# Side-Chain Swaps in a Nanobody Designed Against NIS1

Target, secreted protein NIS1 from Pleosporales: MRFSSLTAAALTSASLASARIIGIAAPSTIAPSEPFTISLLTENYIQTVADISVAWGYTFSPYNATIGSFVSSAYLGPNVSNILTNISIPATAPAAFNNTSYLGKEITLTAAVTSLFGASGSVSSSGFEVSVLVGTETGDEIVTSDGFAWVK

Starting nanobody, numbered sequentially like the target: QVQLQESGGGLVQAGGSLRLSCAASGTVFNIILSGWYRQAPGKEREFVATIWIDGSIHYADSVKGRFTISRDNAKNTVYLQMNSLKPEDTAVYYCAVNGPSPRVRRDDMDYWGQGTQVTVSS

Predicted starting complex, target first:
């Protein structure tokens, strides 16, 4: 991977519009092996932001600055970083959810976003949580996170 | 605070078509849910169509197959294409949106437009 392309994207994105990821949204119900979308919610921000990656996972017992099990990740790159529109992340609910340990229960979906802030490129991790029901069909209603679960 | 402006209403013959637009301005939050609702004289307001942030779409049974909701995120605008209009579709049409909350629901919309009249003559 070329070092200059990542640095250049972060620097150029500071020119006129800057946006920070401030939350996530997901279907209120997800179903084993079915696709769903995690939406990363953005808002205006005064510093330049280079969002690098999002990682997400699931747990019945959320713990400070952890994302649980069945972890997946996605690269955010310069084309989807520092933009004012939401960012759509394709996801698939774990096949392992198809059993009585998960079906019919609410589980916490936690996403951690790694970002670089400002001219110095300070590294930060932001966490976001939603409770989703594990069901037999992916639902239509949407749940959103309530602020940051952490910012480190 | 968000302001919603509907347009595209008017008088149309039965079997005709109209396209409604709802432009959102002044928003300081992500729109999680956008929808169209209508209220005929003497009736309660009813759900017509919704589109969620993830692209999921729902229609009232009375409009399925005839109405299509869509959006243009770059313009912060949601549309309702209404085809095969019937006199029963005569109503004031409202757009409505919700921002982030612990649970976003289509039967509890926070922000409403002023409405646009649609009249379908026989």
């Amino acid at each position: 991977m070329r070092f200059s392309s990542l640095t250049a994207a972060a620097l150029t994105s500071a020119s006129l519009a800057s946006a920070r990821i401030i939350g996530i949204a997901a279907p209120s119900t997800i179903a084993p092996s079915e696709p769903f979308t995690i939406s990363l919610l953005t808002e205006n921000y005064i510093q330049t932001v280079a969002d690098i990656s999002v990682a997400w996972g699931y747990t019945f017992s959320p713990y400070n600055a952890t994302i649980g099990s069945f972890v997946s990740s996605a690269y955010l790159g310069p084309n989807v970083s520092n933009i004012l529109t939401n960012i759509s992340i394709p996801a698939t609910a774990p096949a392992a959810f198809n059993n009585t340990s998960y079906l019919g229960k609410e589980i916490t979906l936690t996403a951690a976003v790694t970002s670089l802030f400002g001219a110095s490129g300070s590294v930060s991790s932001s966490g976001f949580e939603v409770s989703v029901l594990v069901g037999t069909e992916t639902g239509d209603e949407i749940v959103t996170s309530d602020g940051f679960a952490w910012v480190k | 605070q968000v302001q919603l402006q509907e347009s595209g209403g008017g008088l149309v013959q039965a079997g005709g078509s109209l396209r409604l637009s709802c432009a959102a301005s002044g928003t300081v939050f992500n729109i999680i849910l956008s929808g169209w609702y209508r209220q005929a004289p003497g009736k309660e307001r009813e759900f017509v169509a919704t589109i969620w942030i993830d692209g999921s779409i729902h229609y009232a049974d009375s409009v399925k197959g005839r109405f299509t909701i869509s959006r243009d995120n770059a313009k912060n605008t949601v549309y309702l294409q209404m085809n095969s209009l019937k006199p029963e579709d005569t109503a004031v049409y409202y757009c409505a949106v919700n921002g982030p909350s612990p649970r976003v629901r289509r039967d509890d919309m926070d922000y409403w437009g002023q409405g646009t009249q649609v009249t379908v003559s026989s």

All structures and effects of sequence changes were computed, not measured.

## The rim of the interface

The first mutant had glutamate in place of Phe29, arginine in place of Ser56 and arginine in place of Ser101. Of the old residues, only Ser101 made steady contact, through a backbone hydrogen bond to the target's Thr144. This mutant was predicted to bind more strongly and became the best design so far.

Arg101 kept that bond, and Glu29 lay against the target's Leu84. Arg56 hydrogen-bonded to the target backbone at Gly139 and Asp140, while the binder's Arg105 gained contact with the target's Glu141. Long, positive side chains plausibly suited this acidic stretch.

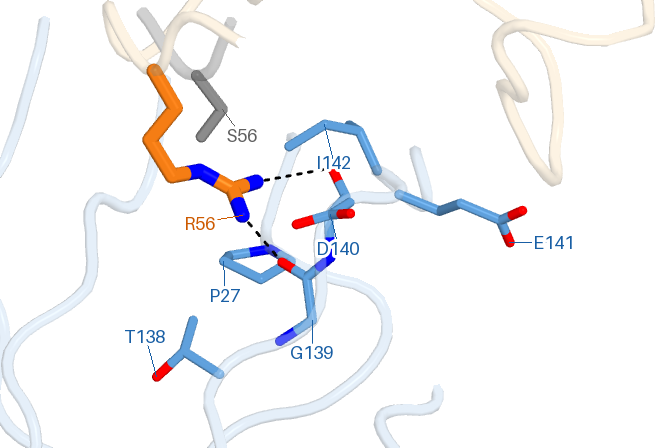
Arginine in place of Ser56 near target residues Gly139 and Asp140, with the old side chain gray, the new one orange and the target blue. Here and below, any dashes link polar atoms that lie close in one sampled model; the text goes by what most predictions agree on, which may be fewer bonds.

Next came leucine in place of Asn30, phenylalanine in place of Asp54 and alanine in place of Pro100. Asn30 had hydrogen-bonded to the backbone of the target's Thr42 and, like Pro100, touched its Leu41; Asp54 had met its Thr37. Once these swaps were made, the predicted interaction was severely undermined, and no reliable pose emerged. Leucine's side chain cannot hydrogen-bond, which may have contributed.

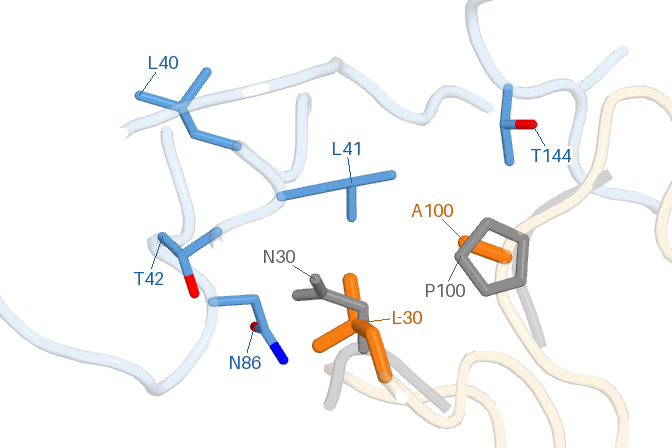
Leucine in place of Asn30 and alanine in place of Pro100, overlaid on the earlier pose near target residues Leu41 and Thr42.

Another mutant carried histidine in place of Glu29, asparagine in place of His58 and leucine in place of Gly99. Glu29 had touched the target's Leu84, His58 had hydrogen-bonded to its Asp140, and Gly99 had no steady partner. The target was predicted to find this a tighter partner, and all three swaps were kept.

His29 still met Leu84 and added hydrogen bonds to the target's Thr42 and Asn86, a possible source of the gain. Asn58 preserved the Asp140 bond, and Leu99 made no steady contact.

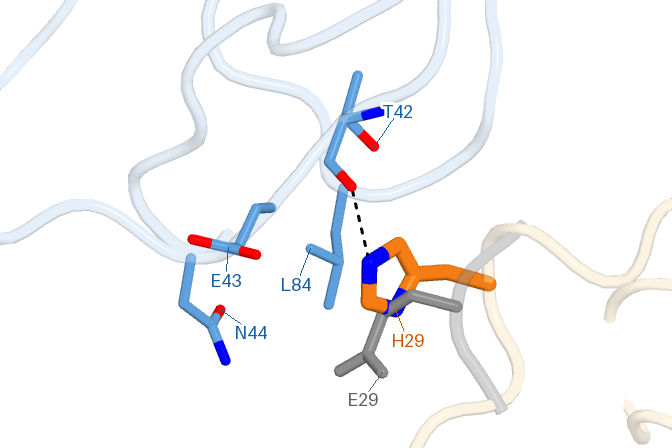
Histidine in place of Glu29, near target residues Thr42 and Leu84.

Threonine in place of Val28, glutamate in place of His29 and aspartate in place of Gly55 followed. Only His29 had engaged the target, at Thr42, Leu84 and Asn86. In the prediction, this binder outperformed the best design so far and replaced it.

Thr28 grazed target residues Thr42 to Asn44, Glu29 and Asp55 made no steady contact, and Asn58 lost its bond. The binder's Asn30, however, gained hydrogen bonds to the target's Thr42 and Leu84 backbone, and settled against its Asn86. The benefit may therefore have been indirect, with Asn30 taking over the partners of His29.

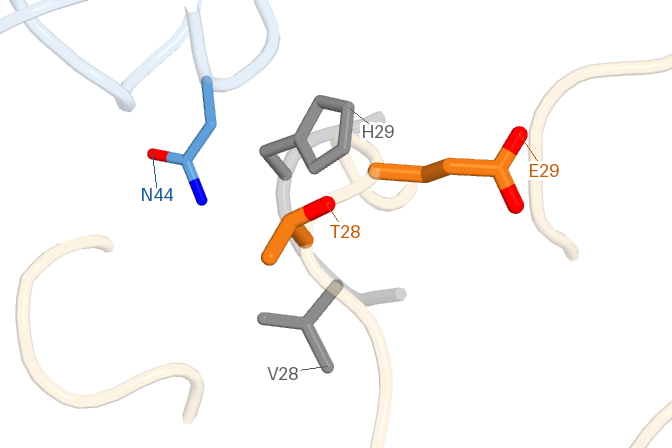
Glutamate in place of His29 and threonine in place of Val28 near the target's Asn44, with the old binder overlaid on the new pose.

## CDR2 and the CDR3 backbone

The next swaps put tryptophan in place of Ile53, phenylalanine in place of Asp54 and proline in place of Val104. Ile53 had rested on the target's Ser39 and Asn86, Asp54 on its Thr37, and Val104 had paired backbone to backbone with its Ile142. The combination appeared highly unfavorable to predicted binding and gave no dependable pose. Two large rings may have crowded the surface, and proline lacks the amide hydrogen used in strand pairing.

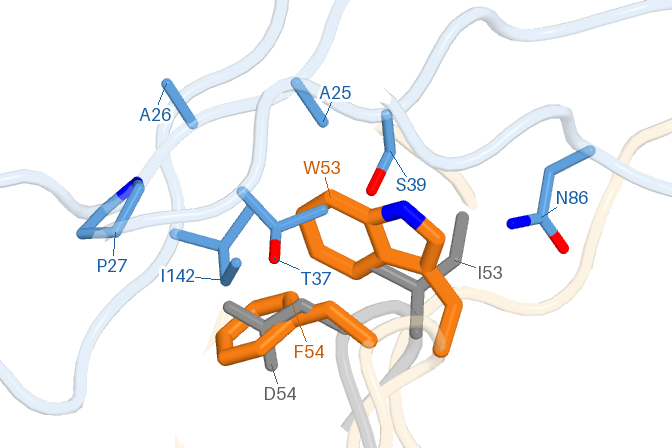
Tryptophan in place of Ile53 and phenylalanine in place of Asp54, overlaid on the earlier pose near target residues Thr37, Ser39 and Asn86.

Glycine in place of Asp55, isoleucine in place of Leu99 and serine in place of Arg101 were then combined. The only steady contact among the old residues was the backbone bond from Arg101 to the target's Thr144. This mutant was expected to bind far less strongly, and it could not be placed with confidence. The contacts did not explain this, especially since Gly55 and Ser101 had both been in the starting design.

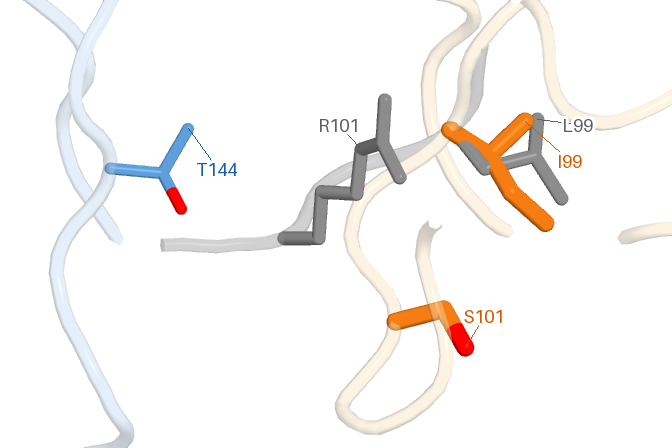
Serine in place of Arg101 and isoleucine in place of Leu99, overlaid on the earlier pose near the target's Thr144.

Another mutant had glutamate in place of Asp54, tyrosine in place of Arg56 and serine in place of Arg105. On the target, Asp54 had touched Thr37, Arg56 had touched Pro27 and bonded to Gly139 and Asp140, and Arg105 had formed a salt bridge with Glu141. With these swaps, the modelled interaction was greatly weakened and its geometry uncertain. Removing two positive charges facing an acidic loop was a likely cause.

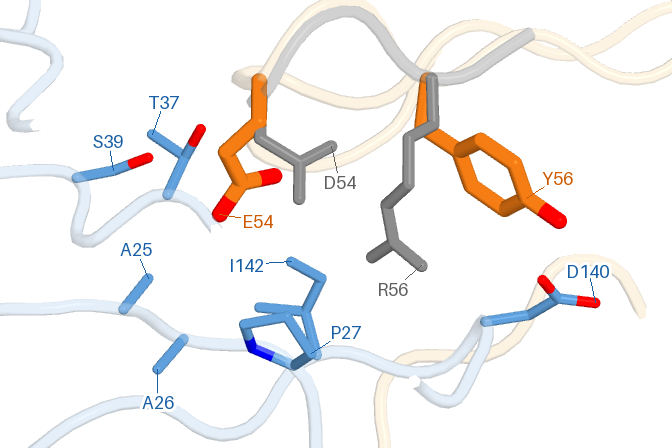
Tyrosine in place of Arg56 and glutamate in place of Asp54, overlaid on the earlier pose near target residues Pro27, Thr37 and Asp140.

Proline in place of Ile53 was then tried with tyrosine in place of Arg101 and proline in place of Arg103. Ile53 had met the target's Ser39 and Asn86, Arg101 had bonded to its Thr144, and Arg103 had formed a salt bridge with its Glu141. The prediction made this a much looser partner, without a credible pose. Proline could not supply the salt bridge, and its rigid ring may have distorted either loop.

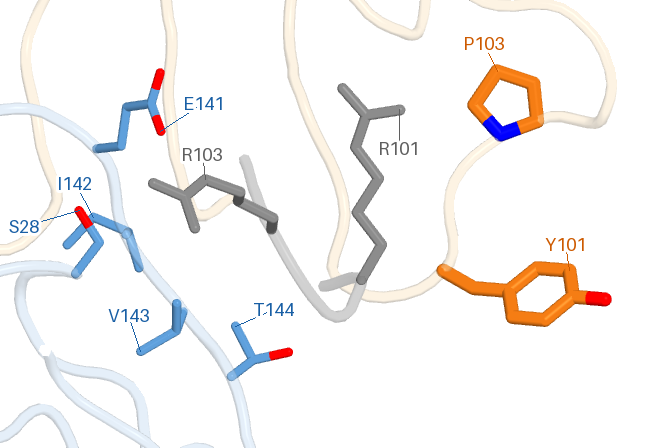
Tyrosine in place of Arg101 and proline in place of Arg103, overlaid on the earlier pose near target residues Glu141 to Thr144.

## The target's Asn86 region and acidic loop

The next mutant carried isoleucine in place of Thr28, valine in place of Ile53 and glycine in place of Pro102. Thr28 had brushed the target's Thr42 to Asn44, Ile53 had met its Ser39 and Asn86, and Pro102 had paired with its Thr144 backbone. As modelled, the binder underperformed the best design so far.

Gly102 kept the backbone bond, but Ile28 made no steady contact and the shorter Val53 reached only Ser39. The binder's Asn30 lost its Asn86 contact and its recently gained hydrogen bonds. These losses probably outweighed new contacts from Pro100 to the target's Thr144 and from Arg103 to its Ser28.

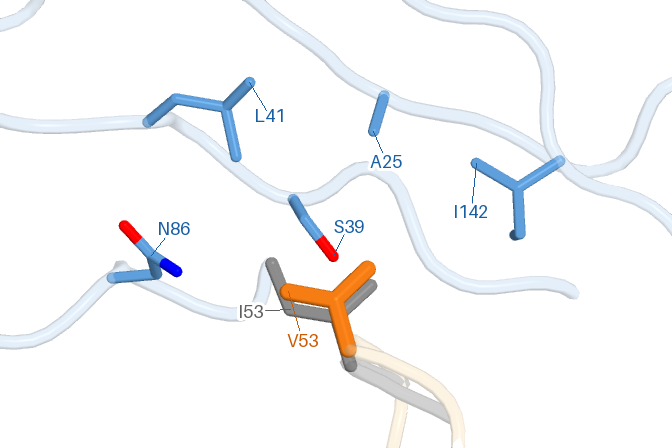
Valine in place of Ile53, near target residues Ser39 and Asn86.

Arginine in place of Thr28, methionine in place of Arg56 and histidine in place of Arg101 came next. Thr28 had made only glancing contact, whereas Arg56 had bonded to the target's Gly139 and Asp140, and Arg101 to its Thr144. These swaps seemed very unfavorable to computed binding, leaving the pose unresolved. Methionine offered length without arginine's charge or hydrogen-bond donors, which may have mattered.

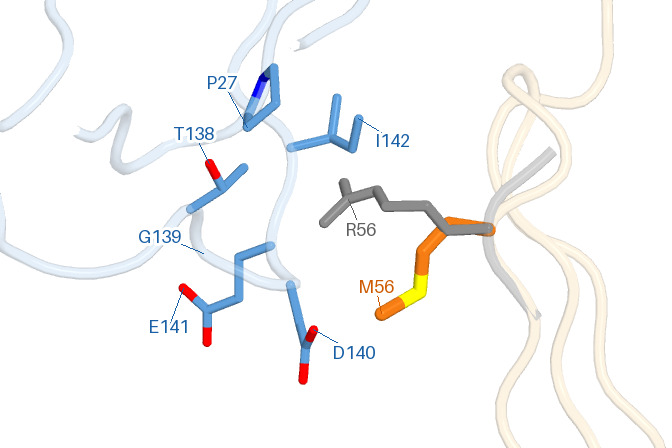
Methionine in place of Arg56, overlaid on the earlier pose near target residues Gly139 and Asp140.

Valine in place of Ile53 returned, with lysine in place of Arg101 and glutamine in place of Arg105. The old residues had engaged the target at Ser39 and Asn86, at Thr144 and at Glu141, respectively. This mutant was predicted to bind much less strongly, with no trustworthy pose. Since an earlier Val53 mutant had retained a pose, suspicion fell on the CDR3 swaps, particularly the loss of charge at 105.

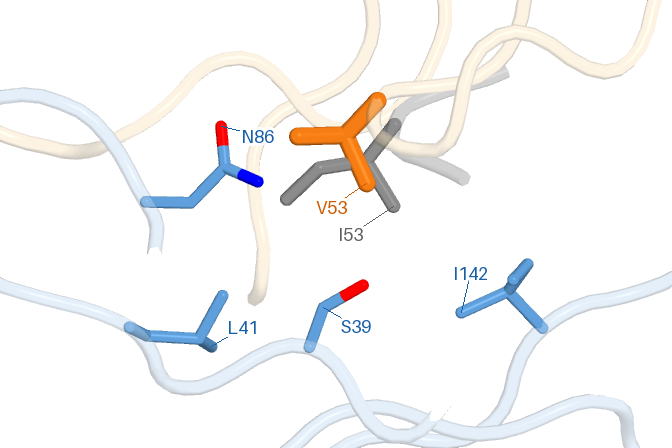
Valine in place of Ile53, overlaid on the earlier pose near target residues Ser39 and Asn86.

Another mutant had tyrosine in place of Asn30, valine in place of Trp52 and glutamate in place of Asp54. On the target, Asn30 had bonded to Thr42 and Leu84, Trp52 had covered Asp140 to Ile142, and Asp54 had touched Thr37. After these swaps, the predicted interaction was badly undermined, and no convincing complex formed. Valine probably could not replace tryptophan's broad surface, and tyrosine may have been too bulky.

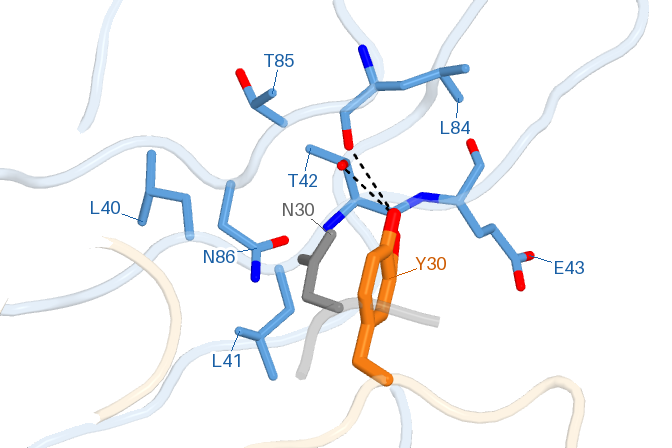
Tyrosine in place of Asn30, near target residues Leu41, Thr42 and Asn86.

Methionine in place of Asn30 was combined with tyrosine in place of Arg103 and histidine in place of Arg105. Asn30 had bonded to the target's Thr42 and Leu84, and both arginines had formed salt bridges with its Glu141. The target was expected to find this a far looser partner.

Met30 lay against the target's Leu41, Thr85 and Asn86 without hydrogen bonds. Tyr103 touched the target's Glu141 and Val143, His105 hydrogen-bonded to Glu141, and Trp52 gained a bond to the target's Asp140 backbone. These contacts apparently could not compensate for the lost salt bridges and asparagine bonds.

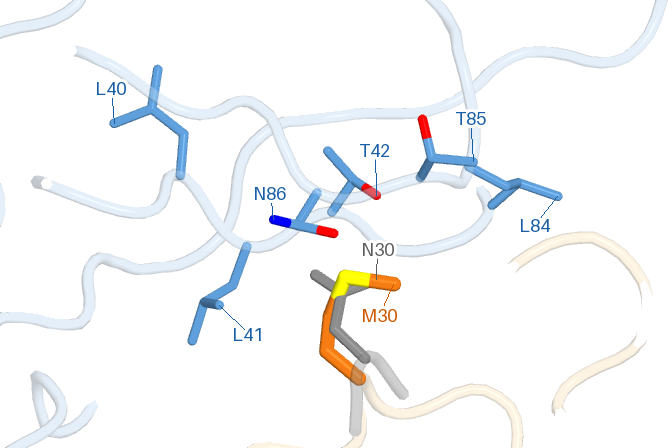
Methionine in place of Asn30, near target residues Leu41, Thr85 and Asn86.

Tryptophan in place of Asn30, phenylalanine in place of Asp54 and valine in place of Pro100 were also tested. Asn30 had bonded to the target's Thr42 and Leu84, Asp54 had met its Thr37, and Pro100 its Leu41. The binder fell far below the best design so far in the prediction, with no reliable placement. Large rings may have fitted poorly where small polar groups had sat.

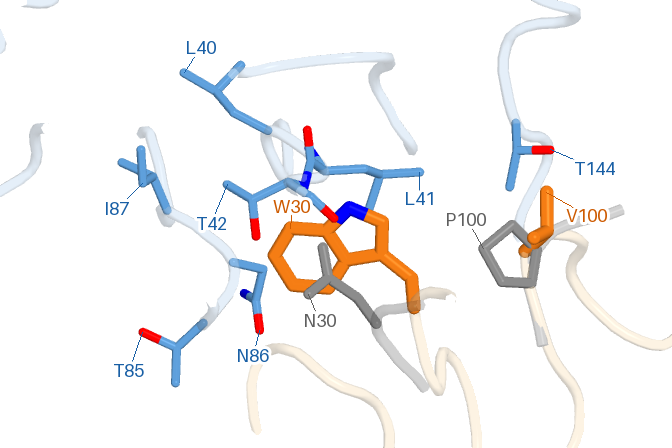
Tryptophan in place of Asn30 and valine in place of Pro100, overlaid on the earlier pose near target residues Leu41, Thr42 and Asn86.

Another mutant carried lysine in place of Arg56, serine in place of Arg101 and lysine in place of Pro102. Arg56 had touched the target's Pro27 and bonded to its Gly139 and Asp140, while the other two had made backbone bonds to its Thr144. The set appeared unfavorable to predicted binding.

Both Thr144 bonds survived, and Asn58, Pro100 and Arg103 gained contacts with the target's Asp140, Thr144 and Ser28, respectively. Lys56 still touched Asp140 but bonded only to Gly139 and lost Pro27. Charge alone may thus have been insufficient without arginine's forked tip.

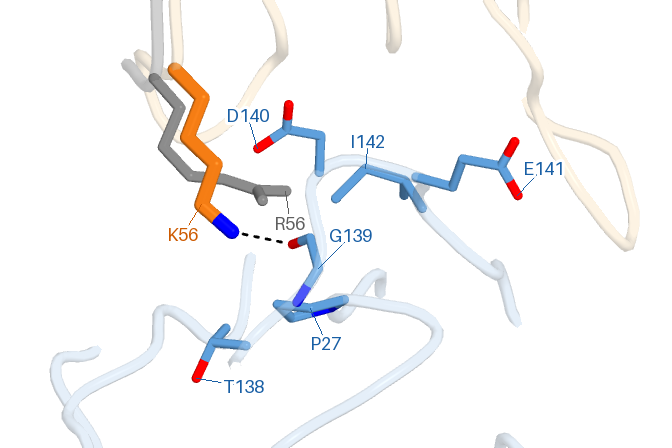
Lysine in place of Arg56, near target residues Pro27, Gly139 and Asp140.

## The interface as a whole

The fourth mutant was the best overall, with a confidently modelled interface and far better predicted binding than the start. It carried Thr28, Glu29, Asp55, Arg56, Asn58, Leu99 and Arg101.

Final nanobody: QVQLQESGGGLVQAGGSLRLSCAASGTTENIILSGWYRQAPGKEREFVATIWIDDRINYADSVKGRFTISRDNAKNTVYLQMNSLKPEDTAVYYCAVNLPRPRVRRDDMDYWGQGTQVTVSS

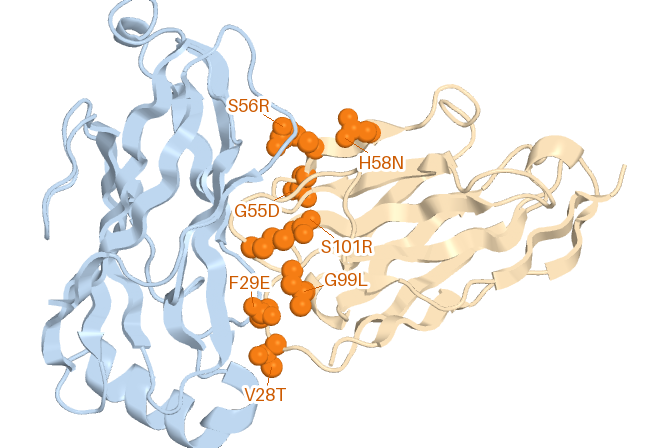
The final complex, with the target pale blue, the binder pale orange and side chains that differ from the start as orange spheres.

Because swaps always came in threes, the role of each position remained an inference. The predictions favored arginines at binder positions 56, 103 and 105, facing the target's Gly139 to Glu141, and a CDR3 backbone paired with its Ile142 and Thr144. They also favored a small hydrogen-bonding asparagine at 30, between the target's Thr42 and Asn86, and a short aspartate at 54, beside its Thr37. Nonpolar packing came from the binder's Ile32 and Pro100 at the target's Leu41, Trp52 at its Ile142, and Ile53 at its Ser39 and Asn86.

The predictions disfavored mutants with bulkier residues at 30 or 54, new prolines at 53, 103 or 104, or fewer arginines facing the acidic loop. Every mutant that replaced Arg101 also fared worse, although its backbone contact did not explain why.